# Nanobody design against an actinomycete protein

The target is a protein from Actinomycetota, often found clustered with signal peptidase and/or RNaseHII.

Target sequence: MSAYDIEAYENEQQLELYHEYRDVVGLFNFVVETERRFYLANYADVQMHQSAAGDIYFEVVMDDVWVWDIYRPSRFVKRVRVVTFKDVNVEELNKPEIEMPPSQV

Starting nanobody, numbered sequentially: EVQLVESGGGLVQPGGSLRLSCAASGFTFSDYEMSWVRQAPGKGLEWIGRIEADGSTKYNPSLKSLVTISRDNSKNTLYLQMNSLRAEDTATYYCARMRDSEDRRAYWGQGTTVTVSS

Here is the predicted structure of the unmutated complex.
Amino acid sequence: MSAYDIEAYENEQQLELYHEYRDVVGLFNFVVETERRFYLANYADVQMHQSAAGDIYFEVVMDDVWVWDIYRPSRFVKRVRVVTFKDVNVEELNKPEIEMPPSQV
Amino acid sequence: EVQLVESGGGLVQPGGSLRLSCAASGFTFSDYEMSWVRQAPGKGLEWIGRIEADGSTKYNPSLKSLVTISRDNSKNTLYLQMNSLRAEDTATYYCARMRDSEDRRAYWGQGTTVTVSS
């Protein structure tokens, strides 16, 4: 299998994954991004820890998860736990809108 | 506040049919797109399909000949009709309120269990 054939296969799988994402994204309340993966999750909890050497790392626990990964036979996972020394981005898609007080004259 | 309560699960023989219900309260049901999702024992979740407020549906292609989603907005109830059930359809079935364009939260029910066994 040539390098071109492998690249074409991966492009087709990414397009199929994108369509799946669009069908399911409304089921979830959080986006979580780590160095290696993008997740949709219904619940996400992030805890910061310190190693014995003093390095900061993060533990991210997610429930009811969809994983952006073309190599998975199923992208839905009941629970994911990630430990990483890299940055973690967690965004709550459905957080309440924060209303500013009306401008006073 | 928001409540979604699934019912109608139970034991059914292979080849049989079953209709699940989801009673909704705490929100304006007719404004929301809804979905059914299932989880077989020891496996990840599987999206079954969704139904828009106007009754338009979209299904997981692998399931679309086996299932029908409907809603009755006057009764605040979502339905899942399943036919020709097989052992692999054994799962907990959840109804879900989809997150909408105004960033209102997705909510999931507690689920109802369907067991397909002779």

The structures and binding effects below are a prediction model's estimates, presumably reasonable but never measured.

## Design 1

What do A96H and D103F, both in the nanobody's CDR3 loop, do to binding?

Result: Predicted affinity decreases, so the starting sequence remains the reference. A96 originally grazes target L27, and D103 grazes target N94 and K95. With both positions enlarged, the binder cannot be placed reliably, and neither change can be singled out.

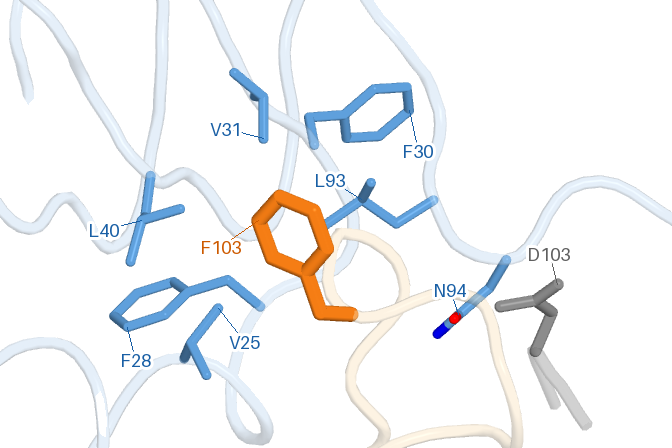
D103F overlaid on the earlier pose near target L93 and N94, with the old side chain gray, the new orange and target residues blue. The close-ups each come from a single predicted structure, whose polar contacts are dashed; the discussion ignores those that don't recur across predictions.

## Design 2

How does K58D, a charge reversal in CDR2, fare?

Result: It brings a large predicted gain and becomes the reference. K58 forms a salt bridge with target D23, whereas D58 has no lasting partner. The pose shifts: binder R50 also loses its bridge to D23, and binder W47 leaves target V24. In exchange, framework residues Q39, K43 and L45 gain backbone-mediated hydrogen bonds with target F76, P73 and E20, respectively. The benefit probably comes from this repositioning.

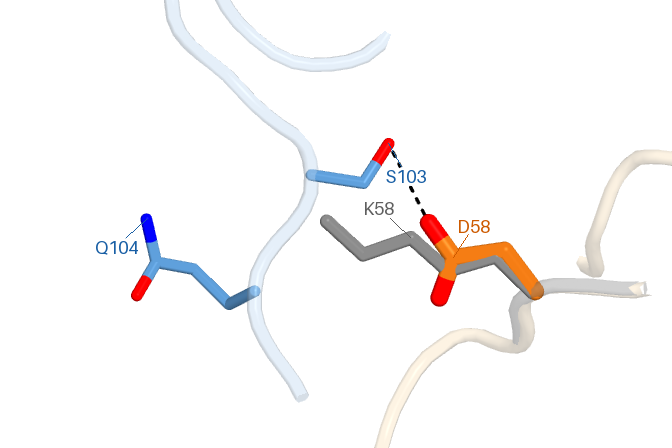
K58D near target S103 and Q104, with the old binder overlaid on the new pose.

## Design 3

What happens when A106T puts a branched side chain in CDR3?

Result: The binder is predicted to bind much more weakly. A106 nestles against target L27 and F28, and its backbone hydrogen-bonds to target N29. Threonine keeps only L27, bonding to target N42 instead, while binder R99 loses target V25 and G26. The extra bulk may displace the loop.

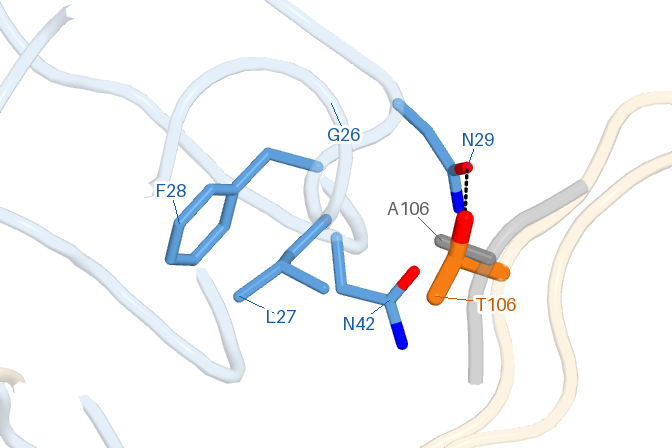
A106T beside target L27, F28, N29 and N42.

## Design 4

What follows from S35M in CDR1 together with D100I in CDR3?

Result: There is a large predicted loss. S35 and D100 only brush target L27 and N94, respectively. With hydrophobic replacements at both, no dependable pose emerges, so the contacts leave the cause open.

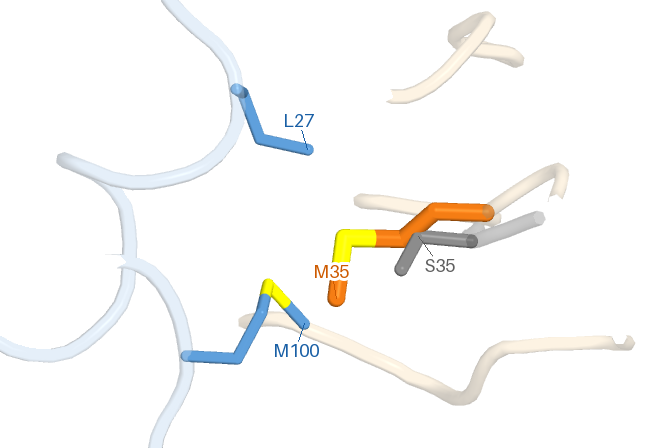
S35M near target L27 and M100.

## Design 5

How does reversing a CDR3 charge with R99E affect binding?

Result: Predicted affinity falls sharply. R99 hydrogen-bonds to the target backbone at V25, G26 and F28 and rests against target G26 and L93. The glutamate variant has no reliable placement, plausibly because its side chain cannot donate hydrogen bonds to backbone carbonyls as arginine can.

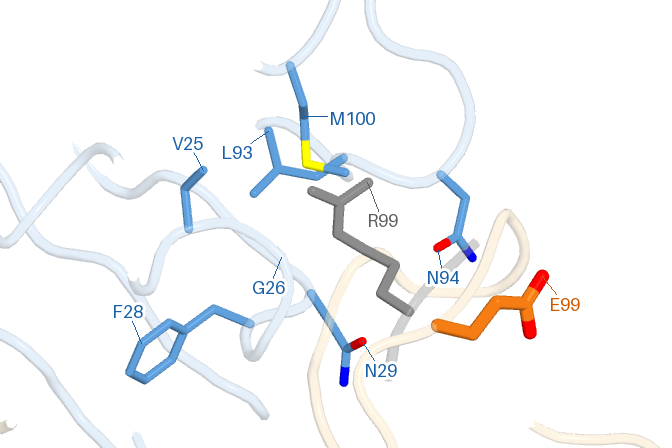
R99E overlaid on the earlier pose near target V25, G26, F28 and L93.

## Design 6

What about R99V, a short hydrophobic side chain at the same position?

Result: The predicted loss is large. Valine touches target P96 but retains none of arginine's hydrogen bonds, and that nonpolar contact seems a poor substitute.

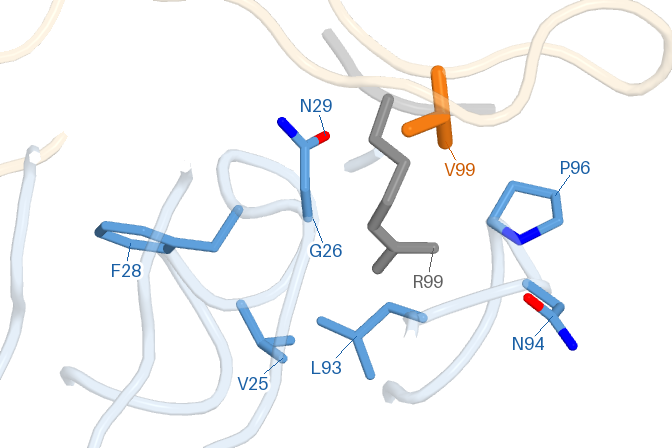
R99V among target G26, F28, L93 and P96.

## Design 7

What comes of pairing E52K in CDR2 with M98E in CDR3?

Result: Predicted affinity increases, and both changes join K58D in the reference. Position 52 has no stable target contact before or after. M98 lies against target G26 and L27, while E98 keeps only L27. Elsewhere, binder Q39 gains a hydrogen bond to the backbone of target R75, binder A96 settles onto target L27, and binder L45 leaves target F28. These adjustments may explain the gain, but neither change can be credited alone.

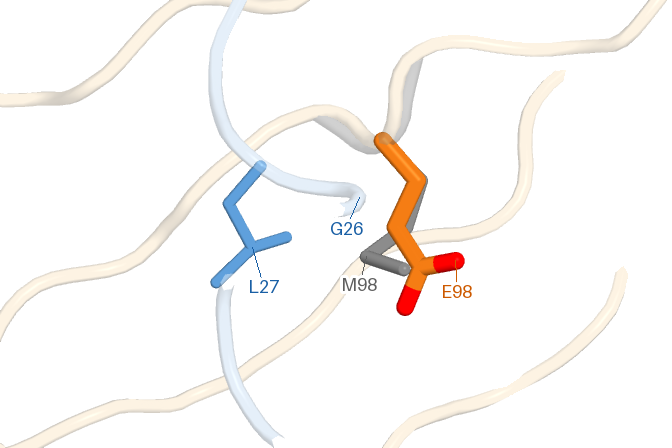
M98E beside target G26 and L27.

## Design 8

How does CDR3 respond to the aromatic pair R99Y and A106Y?

Result: Binding is predicted to be far weaker. In the reference, R99 bonds to the target backbone at V25, G26, F28 and now L93, while A106 meets target L27, F28 and N29. The tyrosines yield no trustworthy pose, perhaps because they disturb neighboring anchors.

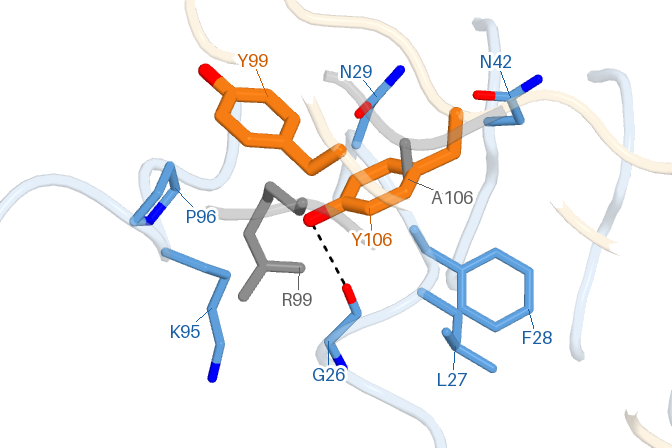
R99Y and A106Y near target G26, L27, F28 and N29.

## Design 9

What does R99Y do on its own?

Result: It is enough for a large predicted loss. Tyrosine trades arginine's network for contact with target K95 and a hydrogen bond to its backbone. Binder A96 also loses target L27, and binder R105 loses target N29 and E92, suggesting disruption across the loop.

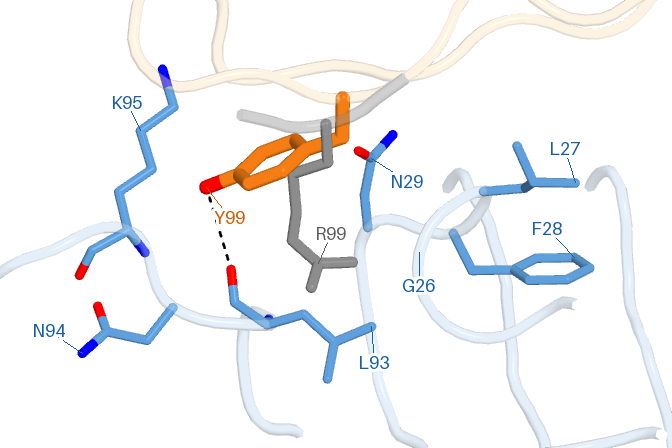
R99Y among target G26, F28, L93 and K95.

## Design 10

How does A106K, a long, positively charged replacement in CDR3, perform?

Result: Predicted affinity decreases steeply. Lysine keeps alanine's contacts and adds a hydrogen bond to the backbone of target G26. However, binder A96 and E98 both lose target L27, and binder L45 swaps its packing from target E20 to F28. Making room for lysine apparently costs more than the new contacts provide.

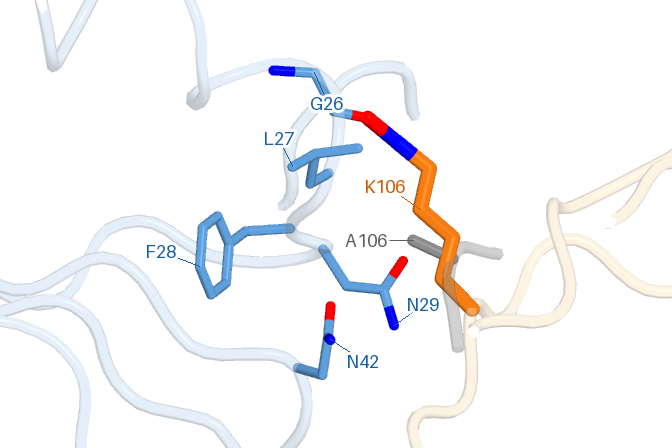
A106K beside target G26, L27, F28 and N29.

## Design 11

What is the effect of S35I in CDR1 with A106W in CDR3?

Result: The pair gives a large predicted loss. S35 and A106 both sit against target L27 in the reference, and the variant finds no convincing pose. Crowding around that leucine is a plausible cause.

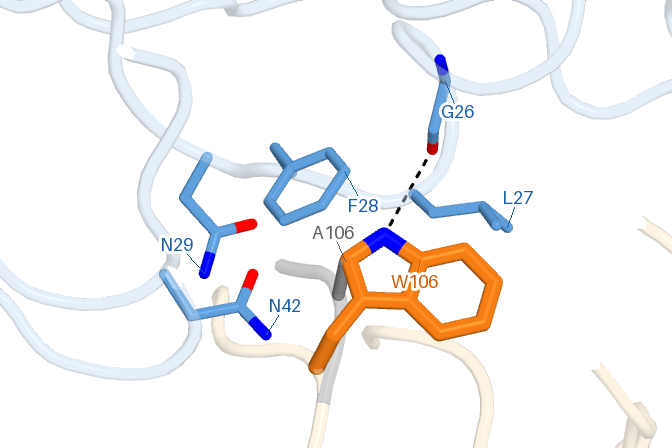
A106W near target L27, F28 and N29.

## Design 12

What if D103N and R105N replace opposite CDR3 charges with neutral amides?

Result: Predicted affinity is essentially unchanged, and the reference stays. Where D103 only skims target N94, N103 lies against it and forms a hydrogen bond. N105 keeps target N29 but gives up arginine's contact with target F30 and salt bridge to target E92. These effects may cancel.

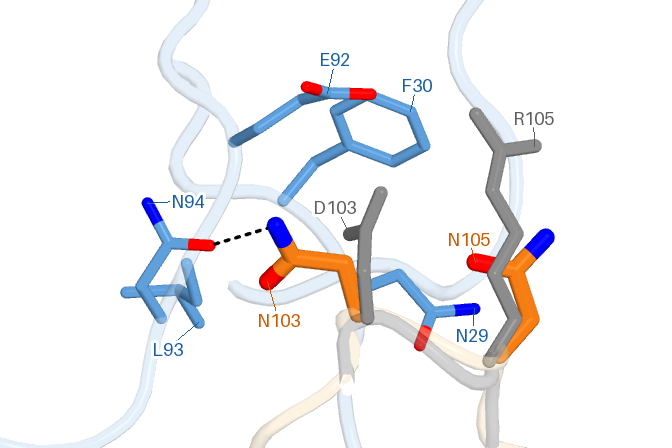
D103N and R105N with target N29, F30, E92 and N94.

## Design 13

What happens when R99G removes a CDR3 side chain altogether?

Result: The nanobody is predicted to bind far more weakly. Glycine holds none of arginine's contacts, even the main-chain bond to target G26. Binder A96 leaves target L27 and binder R105 loses its bridge to target E92, suggesting that R99 helps position the loop.

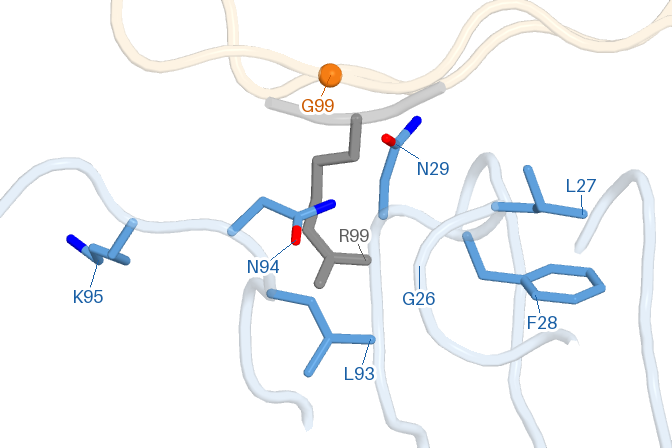
R99G near target G26, L27, F28 and L93.

## Design 14

How does the short, acidic replacement R99D compare with the reference?

Result: A large predicted loss follows. Arginine's hydrogen bonds give way to glancing contacts with target G26, K95 and P96. Aspartate probably lacks both the reach and the donor groups suited to this site.

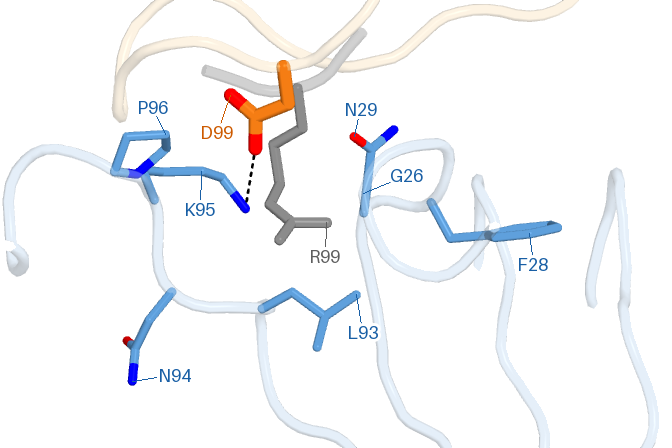
R99D near target G26, K95 and P96.

## Design 15

What do R99K, which keeps the positive charge, and Y107P do together in CDR3?

Result: Predicted affinity decreases. Lysine touches target N29 and retains the bond to the backbone of target L93, but not those to V25, G26 or F28. Position 107 stays at the fringe, near target N42. Binder A106 and W108 gain backbone bonds to target N42 and D64, respectively, while binder R105 loses its bridge to target E92. Charge alone seems insufficient, though proline may share responsibility.

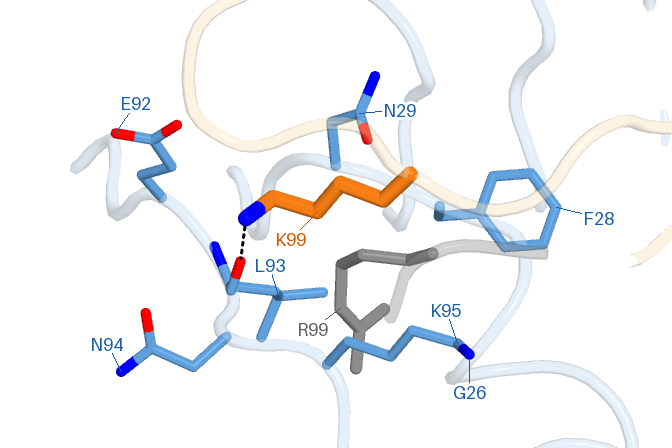
R99K among target N29, E92 and L93.

## Design 16

How does S35F in CDR1 combine with A106S in CDR3?

Result: Much weaker binding is predicted. Both original residues contact target L27, and the variant cannot be positioned with confidence. Phenylalanine may crowd the site, or serine may suit the nonpolar surface poorly; their effects are not separated.

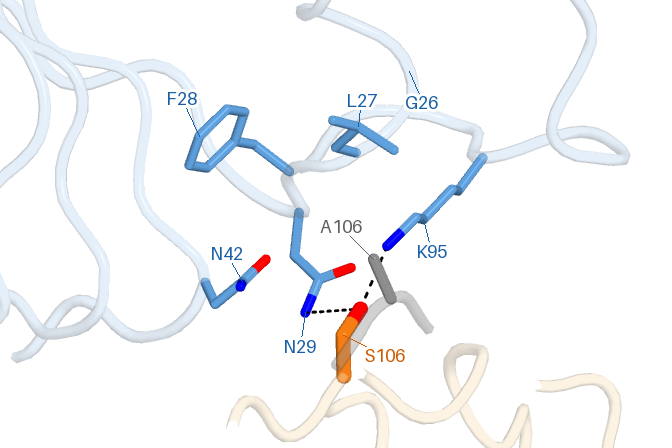
A106S near target L27, F28 and N29.

## Design 17

What does the hydrophobic CDR3 change R99L do?

Result: It gives a predicted loss. Leucine keeps the main-chain bond to target G26 and leans on target L93 and N94, but arginine's other hydrogen bonds disappear. Binder E98 gains a salt bridge to target K95, while binder Q39, A96 and R105 each lose contact with a target partner. Retaining G26 and L93 may explain why the predicted loss is milder than for the other single changes here.

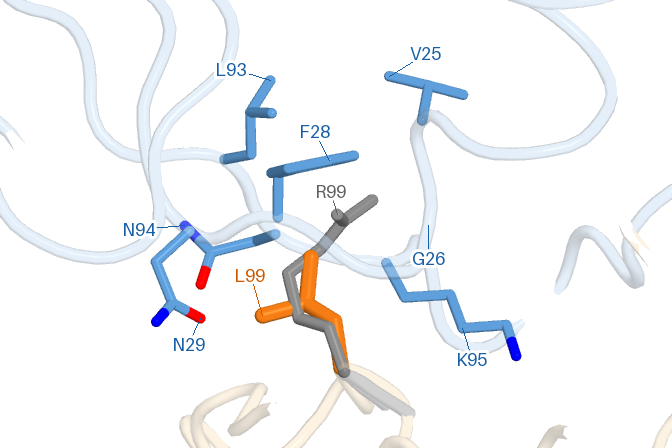
R99L beside target G26, L93, N94 and K95.

## What this target wants from a binder

The best overall is design 7, carrying E52K, K58D and M98E. It is predicted to bind much more tightly than the start, with moderate confidence in the modelled interface.

Final sequence: EVQLVESGGGLVQPGGSLRLSCAASGFTFSDYEMSWVRQAPGKGLEWIGRIKADGSTDYNPSLKSLVTISRDNSKNTLYLQMNSLRAEDTATYYCARERDSEDRRAYWGQGTTVTVSS

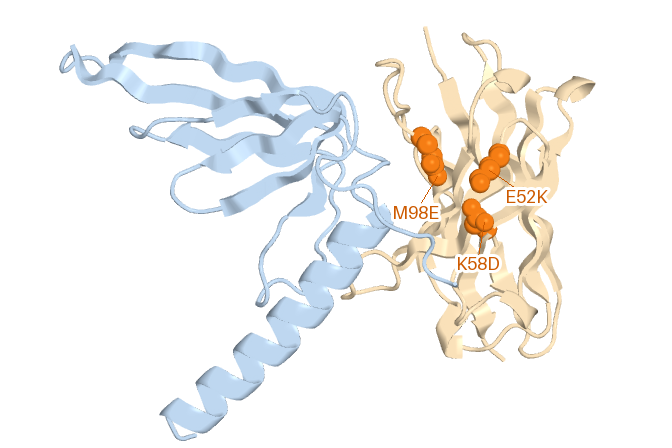
The final complex, with the target pale blue, the binder pale orange and the E52K, K58D and M98E side chains as orange spheres.

The predictions favor arginine at binder position 99, whose length and hydrogen-bond donors appear to suit the target backbone around V25, F28 and L93. Around target L27, they favor compact alanine at binder position 106, alongside S35, A96 and aromatic W108. Binder R105 bridges to target E92, but is replaceable by asparagine when paired with D103N.

They also favor the pose seen with binder D58, together with the K52 and E98 pair. Here the framework carries part of the interface: Q39 and K43 bond to the target backbone, while hydrophobic L45 and aromatic Y94 and W108 gather around target F76.

The predictions argue against replacing binder R99 or enlarging A106, even when new contacts appear. Added bulk at binder S35 or A96 also looks unfavorable, although that evidence comes only from paired changes.